# Minibinder variants against a *Haloactinopolyspora alba* protein

The target is the pyridoxamine 5'-phosphate oxidase N-terminal domain-containing protein from *Haloactinopolyspora alba*.

Target sequence: MIPVSYVLEGSDLILATATRSRTMANVRATGRARVAIGSTDDVVMIDGQVAVVPVADMDPDTADAYAVVSHDPRVMPGFEYLRLAPSRIQVWNGFHEFGGRTVMADSQWLSRPVD

Starting binder: SVEEYEVIANLDFKGSKVRVELNVKLEGDKLKVEVLDVTSDSGANMAEFLKKLQELLKIVNEGGLTSAEQVKETVKDYFEEQGIKILSIKLEKN

Modelled complex:
């Protein structure tokens, strides 16, 4: 599992992974990803469509923000950005919440979370 | 006239097992190092690790190194200086 550092650009998550990695191969083959964010007790699972964003094409302000929270793909050979557009978001609040709560489905926020 | 090698390191970083695969390309008198993959059994501390890996790549790419063995030795020394436990490290020719 690749560790997930991210920044937001609008509603999208901006991530980075190694261009020759299995993660990148899976992204190129499927156009989709599932990422987990959070701590041991509070986890957010995000599913969605993903696109590769070449380093040269990334908005500089977004790239600067990413470099604060992780490494900088602009100066680290072998990485590219990923843009994840969420279509489903599920939240777990500790192990007492066994099924989790779906708070986004079909790219739409839900007014009442469901399992 | 192009030679490629891999440096493969298995590390323990603050309790997380991290595997790093680096490509070392020698083309004439030019040496270039890039990341092939980084994987871990945990996401904890990986932002910090990746910042260190970025620093390492700068060191190996700007250090005037001329062989893959020098890259491996530099990688090993860097991780040791950062207090990162090396479980294994090897150099393979591709």
């Amino acid at each position: 599992m690749i560790p997930v550092s991210y920044v937001l650009e609008g509603s999208d998550l901006i991530l980075a992974t190694a261009t020759r990695s299995r993660t990148m191969a899976n992204v190129r083959a499927t156009g989709r990803a599932r990422v987990a964010i959070g701590s041991t007790d509070d986890v957010v699972m995000i599913d969605g469509q993903v696109a590769v964003v070449p380093v040269a094409d990334m908005d500089p302000d977004t790239a600067d923000a990413y470099a604060v929270v992780s490494h900088d793909p602009r100066v680290m050979p072998g990485f590219e950005y990923l843009r994840l557009a969420p279509s489903r978001i599920q939240v777990w609040n500790g192990f007492h919440e066994f099924g989790g709560r779906t708070v986004m489905a079909d790219s739409q926020w839900l007014s009442r979370p469901v399992d | 006239s192009v030679e490629e090698y891999e440096v493969i390191a298995n590390l323990d970083f603050k309790g997380s097992k991290v595997r790093v695969e680096l490509n070392v390309k020698l083309e004439g008198d030019k040496l270039k190092v890039e990341v092939l993959d980084v994987t871990s059994d945990s996401g904890a501390n990986m932002a910090e690790f990746l910042k260190k890996l970025q620093e390492l790549l700068k060191i190996v790419n700007e250090g005037g190194l001329t062989s893959a063995e020098q890259v491996k030795e530099t990688v090993k020394d860097y991780f040791e200086e950062q207090g990162i436990k090396i479980l294994s490290i090897k150099l393979e020719k591709n």

All structures here are computed, and every gain or loss in binding is an estimate, not a measurement.

## E34S+L36D+N61D

If the binder undergoes E34S+L36D+N61D, its complex with the target is predicted to form more readily. On the binder's third strand, Ser34 keeps Glu34's contact with target Pro77 but gives up its salt bridge to target Arg20. Asp36 and the binder's Glu4 now pair with that arginine, which Leu36 only lay against, and Asp36 adds a backbone hydrogen bond to target Ser21. Position 61, in the first helix, loses a faint contact with Pro77. The new charge pairing plausibly helps, and this variant becomes the best design so far.

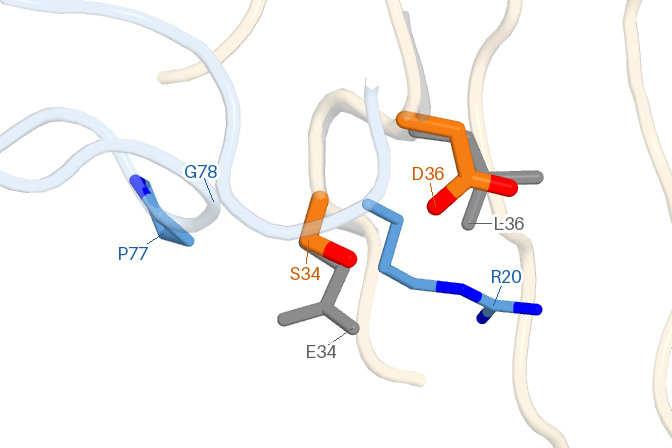
L36D and E34S near target Arg20, Pro77 and Gly78, with old side chains gray, new ones orange and target residues blue. Throughout, dashed lines are the polar contacts of just the one model drawn; the text goes by what most predictions agree on, which may be fewer bonds.

## V35K+Q54M

Swapped into the best design so far, V35K+Q54M severely impairs predicted binding, leaving no reliable model of the complex. The binder's Val35 lies against target Phe79 and shares a backbone hydrogen bond with target Pro77. Its Gln54, in the first helix, touches target Asp72, Val75 and Met76 and hydrogen-bonds to the Asp72 backbone. Lysine brings charge to a nonpolar spot and methionine lacks glutamine's amide, so either could be responsible.

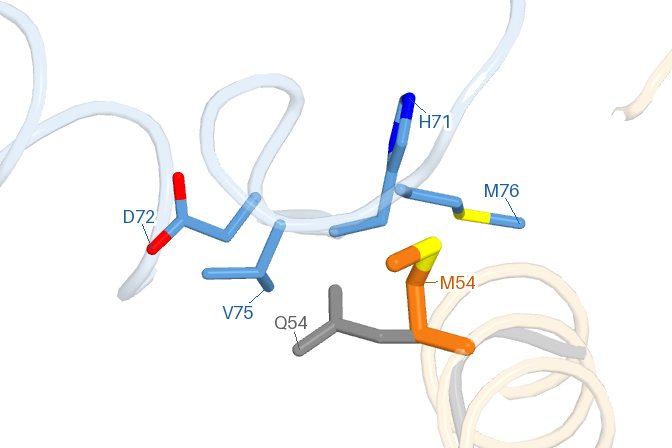
Q54M laid onto the earlier design's pose, beside target His71, Asp72, Val75 and Met76.

## D36F+G43I+L57Y

D36F+G43I+L57Y makes predicted binding much weaker, and the binder cannot be placed with confidence. Phenylalanine cannot reproduce Asp36's salt bridge to target Arg20. Isoleucine stiffens a binder loop where Gly43 grazes target Pro3, and tyrosine enlarges a helix side chain resting on target Met76. The variant does not separate these effects.

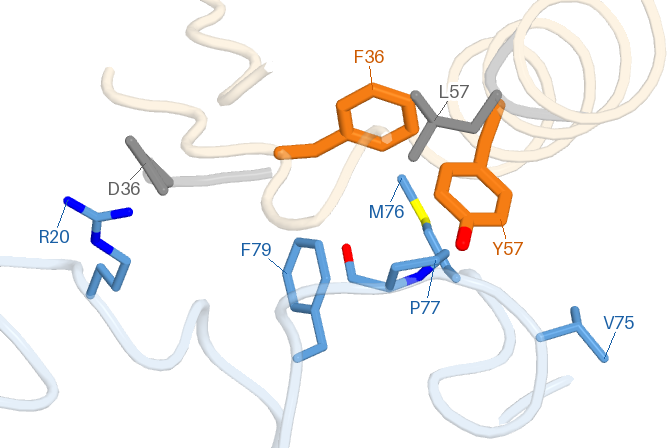
D36F and L57Y laid onto the earlier design's pose, with target Arg20, Val75, Met76, Pro77 and Phe79.

## A44I+D61M+E80K

Against the best design so far, A44I+D61M+E80K is predicted to give a better binder. Met61 reaches target Pro77, which Asp61 did not, and a nonpolar side chain suits the proline ring. Binder positions 44, in a loop, and 80, in the second helix, make no lasting contact with the target before or after. Methionine offers the visible explanation, though the others may contribute. All three mutations are carried forward.

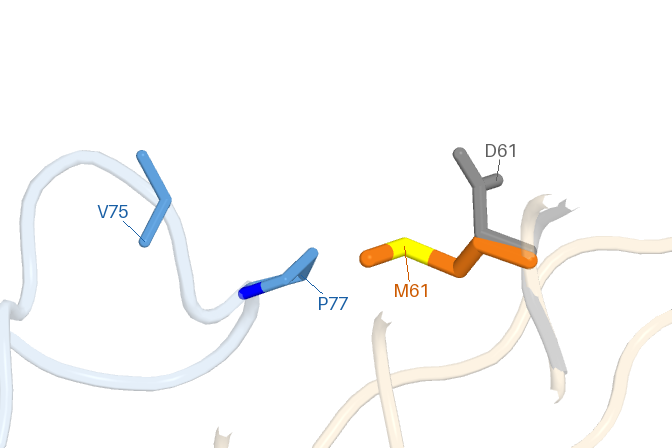
D61M beside target Val75 and Pro77.

## E4I+V35S+D37Q

Versus the best design so far, the E4I+V35S+D37Q variant is probably a far weaker binder, with no dependable bound arrangement. Isoleucine removes the charge through which Glu4, on the binder's first strand, pairs with target Arg20. Serine offers target Phe79 less nonpolar surface than Val35 does and is less suited to a strand. Glutamine lengthens and neutralizes the side chain next to target Ser21.

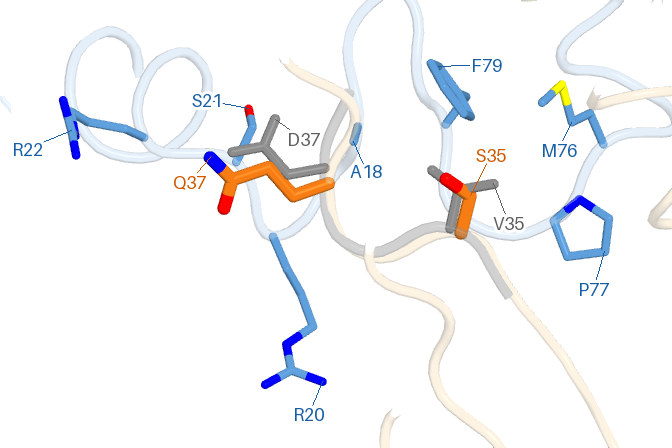
V35S and D37Q among target Ala18, Arg20, Ser21, Arg22, Met76, Pro77 and Phe79.

## A9S+L57Y

Introduced into the best design so far, A9S+L57Y produces a predicted gain in binding. Leu57 touched only target Met76, whereas the broad ring of Tyr57 covers Pro77 too. The binder's Val35 also gains contact with Met76 and its Gln54 with target His71, while its Met61 loses Pro77. Position 9, on the first strand, stays out of the interface, so tyrosine is the likelier source of the gain. This suggests that L57Y was not itself the problem in D36F+G43I+L57Y. Both mutations are kept.

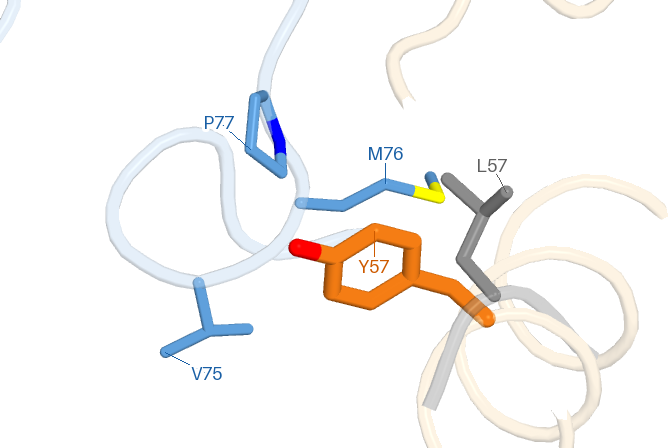
L57Y beside target Val75, Met76 and Pro77.

## S34E+D36L+I44A

If the binder undergoes S34E+D36L+I44A, the complex is expected to form less readily. All three mutations restore starting residues. Leu36 still touches target Arg20 but cannot form a salt bridge, and Glu34 lies against target Pro77 and Gly78 without recovering its old pairing with the arginine. Ala44 loses the contact that Ile44 makes with target Met1 in the best design so far. Both losses may matter.

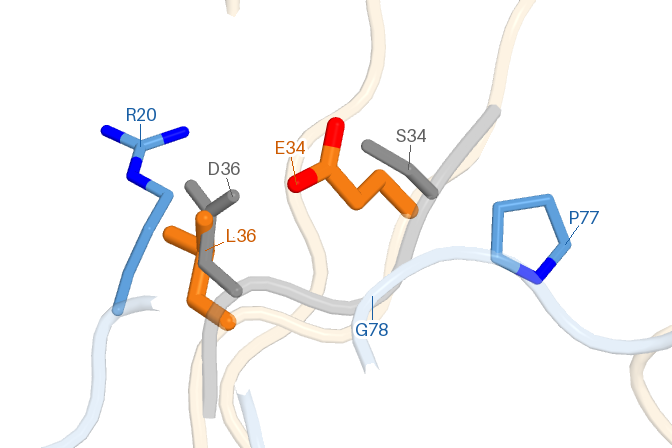
D36L and S34E near target Arg20, Pro77 and Gly78.

## A47Y+K51I+Q54Y

Swapped into the best design so far, A47Y+K51I+Q54Y sharply impairs computed binding, and no convincing complex emerges. All three sites are in the binder's first helix. Lys51 hydrogen-bonds to the backbone of target Ala67, Val68 and Ser70, which isoleucine's side chain cannot do. Tyrosines replace both the small Ala47, which skims target Ser5, Val69 and Ser70, and the closely surrounded Gln54. Lost hydrogen bonds and crowding are both plausible causes.

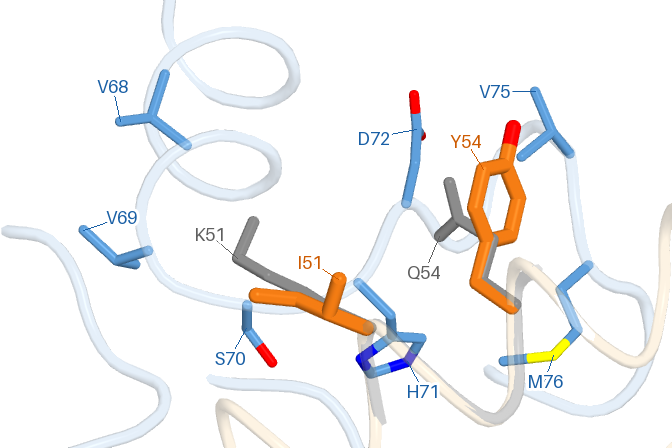
Q54Y and K51I laid onto the earlier design's pose, with target Val68 through Asp72, Val75 and Met76.

## S34T+D36E+Y57L

S34T+D36E+Y57L makes binding much weaker in the prediction. Thr34 keeps the contact with target Pro77. Glu36 touches target Arg20 but forms no salt bridge despite retaining the charge, which suggests that aspartate's shorter reach matters. Leu57 loses Pro77, and although the binder's Met61 returns to that proline, its Val35 loses target Met76 and its Gln54 loses target His71.

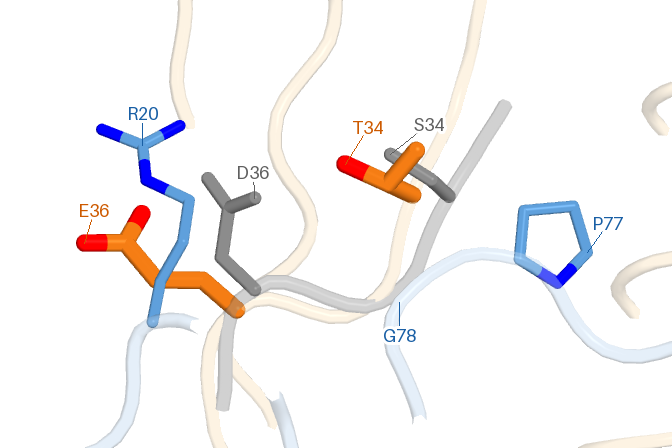
D36E and S34T near target Arg20, Pro77 and Gly78.

## L50D+L53K+Q54A

Against the best design so far, L50D+L53K+Q54A is predicted to give a far poorer binder, whose position on the target is uncertain. In the first helix, Leu50 rests on target His71 and Leu53 on target Met76. Charged replacements would be costly to bury there, and alanine removes Gln54's hydrogen bond along with most of its contact surface.

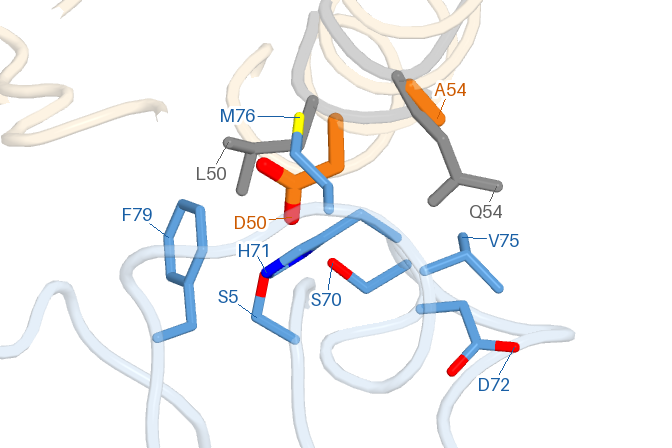
Q54A and L50D laid onto the earlier design's pose, with target Ser5, Ser70, His71, Asp72, Val75, Met76 and Phe79.

## D36T+A47L+K51R

Versus the best design so far, the D36T+A47L+K51R variant is probably much the weaker binder. Thr36 trades the salt bridge to target Arg20 for a hydrogen bond. Arg51 bonds to the backbone of target Val68, Val69 and Ser70, losing Lys51's bond to Ala67. Leu47 settles against Ser70, and the binder's Tyr57 gains target Val75. The lost salt bridge and shifted hydrogen bonds may hurt, but the contacts do not explain so large a drop.

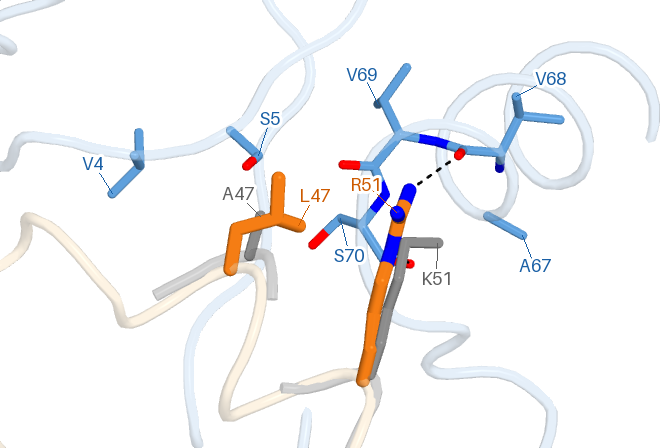
K51R and A47L with target Val4, Ser5 and Ala67 through Ser70.

## N23Y+S34A+I44L

Introduced into the best design so far, N23Y+S34A+I44L produces a large predicted loss in binding and no trustworthy placement. Asn23, on the binder's second strand, only brushes target Arg20, and a tyrosine might crowd it. Alanine removes a hydroxyl beside target Pro77, and leucine reshapes the side chain touching target Met1. These modest contacts leave the size of the loss unexplained.

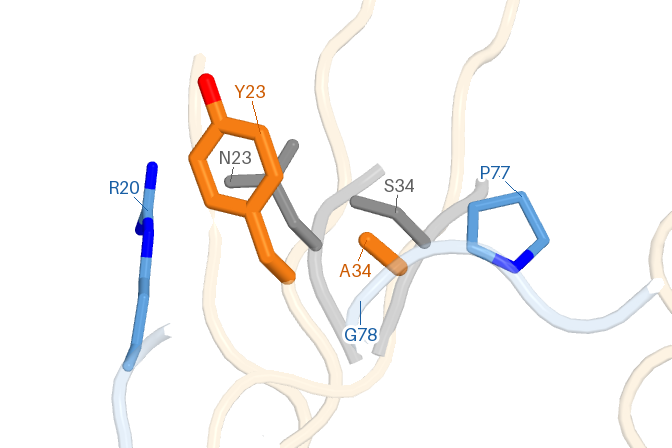
S34A and N23Y near target Arg20, Pro77 and Gly78.

## G43L+L50F+Q54L

If the binder undergoes G43L+L50F+Q54L, the complex is predicted to form far less readily, with no well-defined arrangement. Leucine replaces the flexible Gly43, now just within reach of target Val4, and phenylalanine adds bulk against target His71. Leu54 is near glutamine in size but cannot make its hydrogen bond to the backbone of target Asp72. Added nonpolar surface does not appear to compensate.

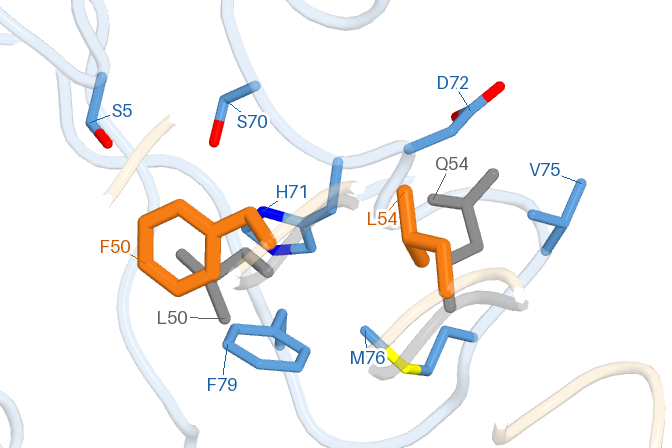
L50F and Q54L laid onto the earlier design's pose, with target Ser5, Ser70, His71, Asp72, Val75, Met76 and Phe79.

## E4K+A47Y+Y57K

Swapped into the best design so far, E4K+A47Y+Y57K greatly impairs modelled binding, and the binder finds no clear seat. Its Glu4 is only at the fringe of target Arg20 in the best design so far, but a lysine there could repel the arginine. Tyr47 may be too large for the space by target Val69 and Ser70. Lys57 replaces the ring covering target Met76 and Pro77 with a charged chain.

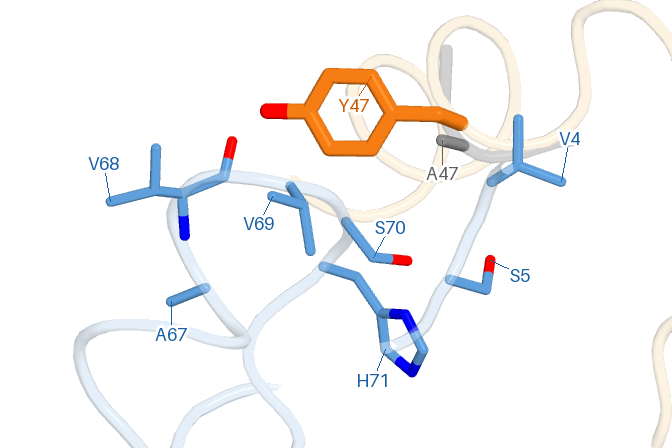
A47Y laid onto the earlier design's pose, with target Val4, Ser5 and Ala67 through His71.

## E4Q+V35H

E4Q+V35H makes predicted binding far weaker, leaving the bound structure unresolved. Glutamine neutralizes a binder residue that has only marginal contact with target Arg20. Histidine is the likelier cause, since it puts a polar ring where Val35 fits against target Met76 and Phe79 and could disturb the backbone hydrogen bond to target Pro77.

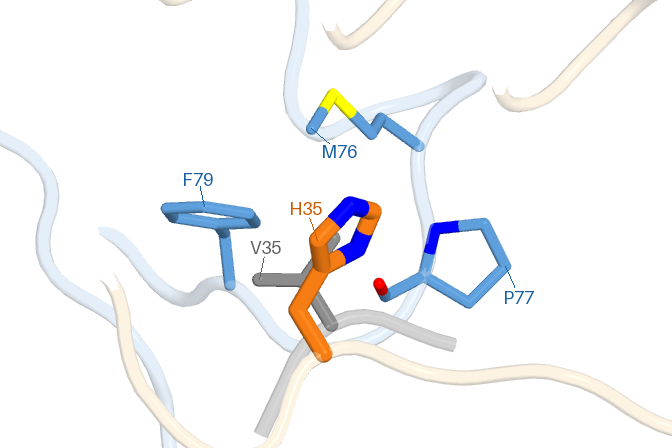
V35H beside target Met76, Pro77 and Phe79.

## D37E+A47R+K51E

Against the best design so far, D37E+A47R+K51E is predicted to give a much poorer binder. Glu51 loses Lys51's backbone hydrogen bonds and scarcely reaches target Ser70, as expected of an acid facing carbonyl oxygens. The binder's Gln54 also loses close packing with target Asp72. Arg47 bonds to the backbone of target Val68 and Val69, Glu37 stays by target Ser21 and adds a salt bridge to target Arg22, and the binder's Asp36 regains a backbone bond to Ser21. These additions apparently cannot replace Lys51.

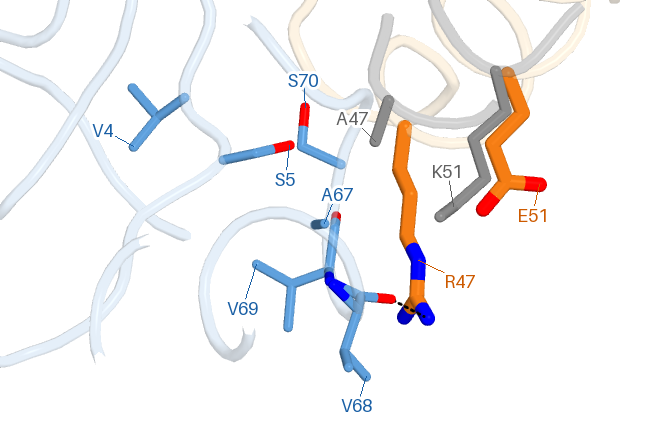
A47R and K51E with target Val4, Ser5 and Ala67 through Ser70.

## S34E+D36N+D37E

Versus the best design so far, the S34E+D36N+D37E variant is probably the weaker binder. Asn36 has nearly aspartate's shape and still touches target Arg20, but without the charge it loses the salt bridge. Glu34 keeps target Pro77. Glu37 leaves target Ser21 and merely grazes target Ala18, so its pairing with target Arg22 in the previous variant does not recur.

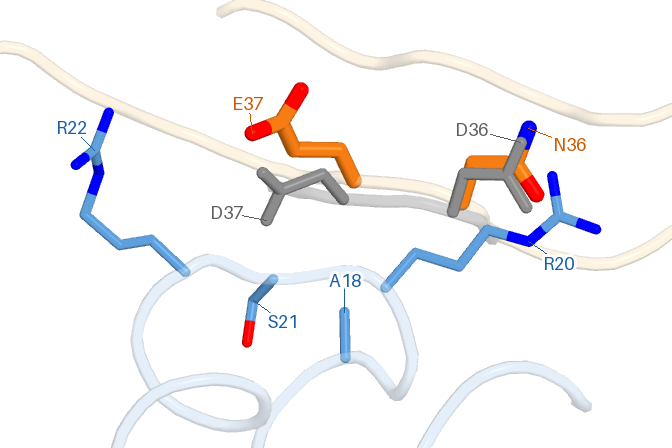
D36N and D37E with target Ala18, Arg20, Ser21 and Arg22.

## S34A+K51Y+L53E

Introduced into the best design so far, S34A+K51Y+L53E produces a steep loss in predicted binding, without a credible docked structure. Tyrosine lacks the flexible, charged tip that Lys51 presents to the target backbone, and glutamate sets a charge against target Met76. Either seems more disruptive than trimming Ser34 beside target Pro77, though none is tested alone.

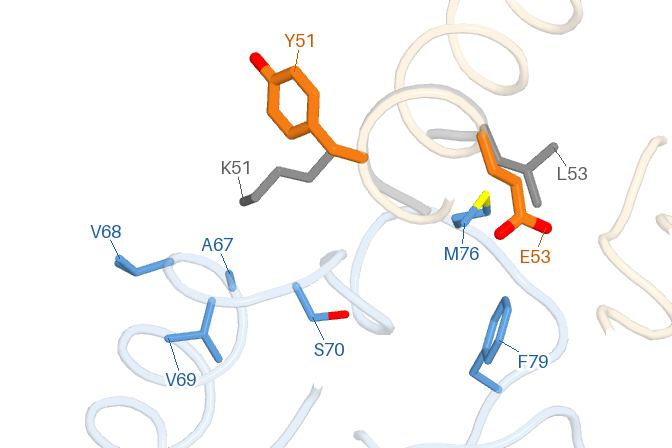
K51Y and L53E laid onto the earlier design's pose, with target Ala67 through Ser70, Met76 and Phe79.

## V35G+G43L+L50I

If the binder undergoes V35G+G43L+L50I, the complex is expected to form much less readily. The model moves the binder to a different site. Gly35 loses target Met76, Pro77 and Phe79 and only brushes target Arg112. Leu43 meets target Leu8, Leu13 and Trp109, while Ile50 leaves target His71 for Val103 and Trp109. Removing valine may undermine the original site, and the new nonpolar contacts do not make up for it.

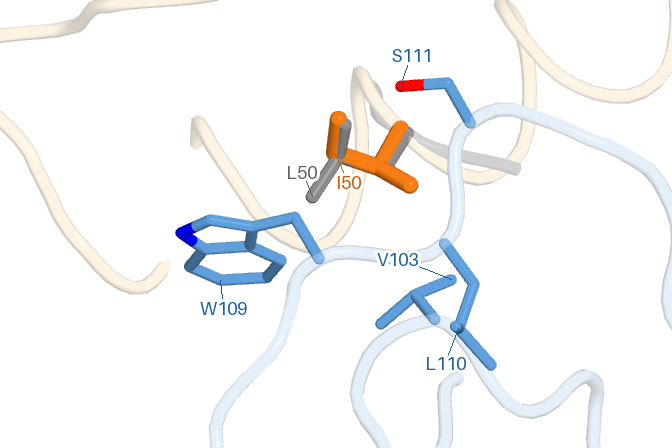
L50I with target Val103, Trp109, Leu110 and Ser111, the old binder laid onto the new pose.

## Final design

The best design overall is the one reached with A9S+L57Y. It carries A9S+E34S+L36D+A44I+L57Y+N61M+E80K relative to the start, is predicted to bind far better, and has a confidently modelled interface.

Final binder: SVEEYEVISNLDFKGSKVRVELNVKLEGDKLKVSVDDVTSDSGINMAEFLKKLQELYKIVMEGGLTSAEQVKETVKDYFKEQGIKILSIKLEKN

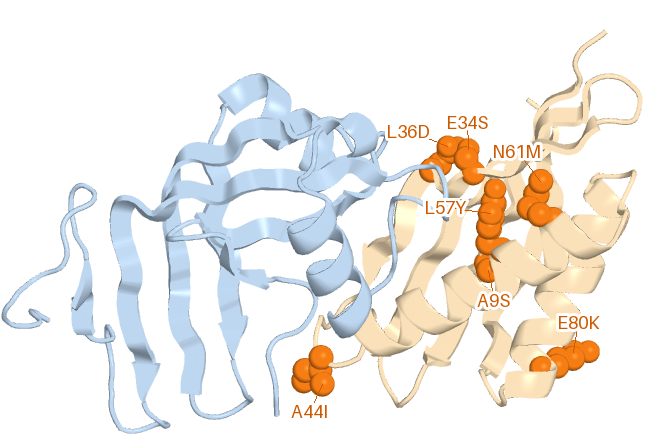
The final complex, with the target pale blue, the binder pale orange and side chains that differ from the start as orange spheres.

## What the target wants

The predictions favor a binder that grips the target with its third strand and first helix. Because mutations come in groups, the preferences at single positions are inferences.

On the strand, they favor aspartate at 36, paired with target Arg20. Leucine, asparagine, threonine and even glutamate all lack that salt bridge. Position 35 suits a compact, nonpolar valine against target Met76 and Phe79, with its backbone bonded to Pro77. Ser34 and Asp37 make lighter contacts with target Pro77 and Ser21, and the loop residue Ile44 reaches target Met1.

On the helix, they favor Lys51 and Gln54 for hydrogen bonds to the target backbone, leucines at 50 and 53 against target His71 and Met76, and tyrosine at 57 across Met76 and Pro77.

The predictions argue against charged or strongly polar residues at binder positions 35, 50 and 53, a lysine at 57, bulk at 43 and 47, and replacing Lys51 or Gln54. New contacts elsewhere do not rescue any variant that disturbs these central ones.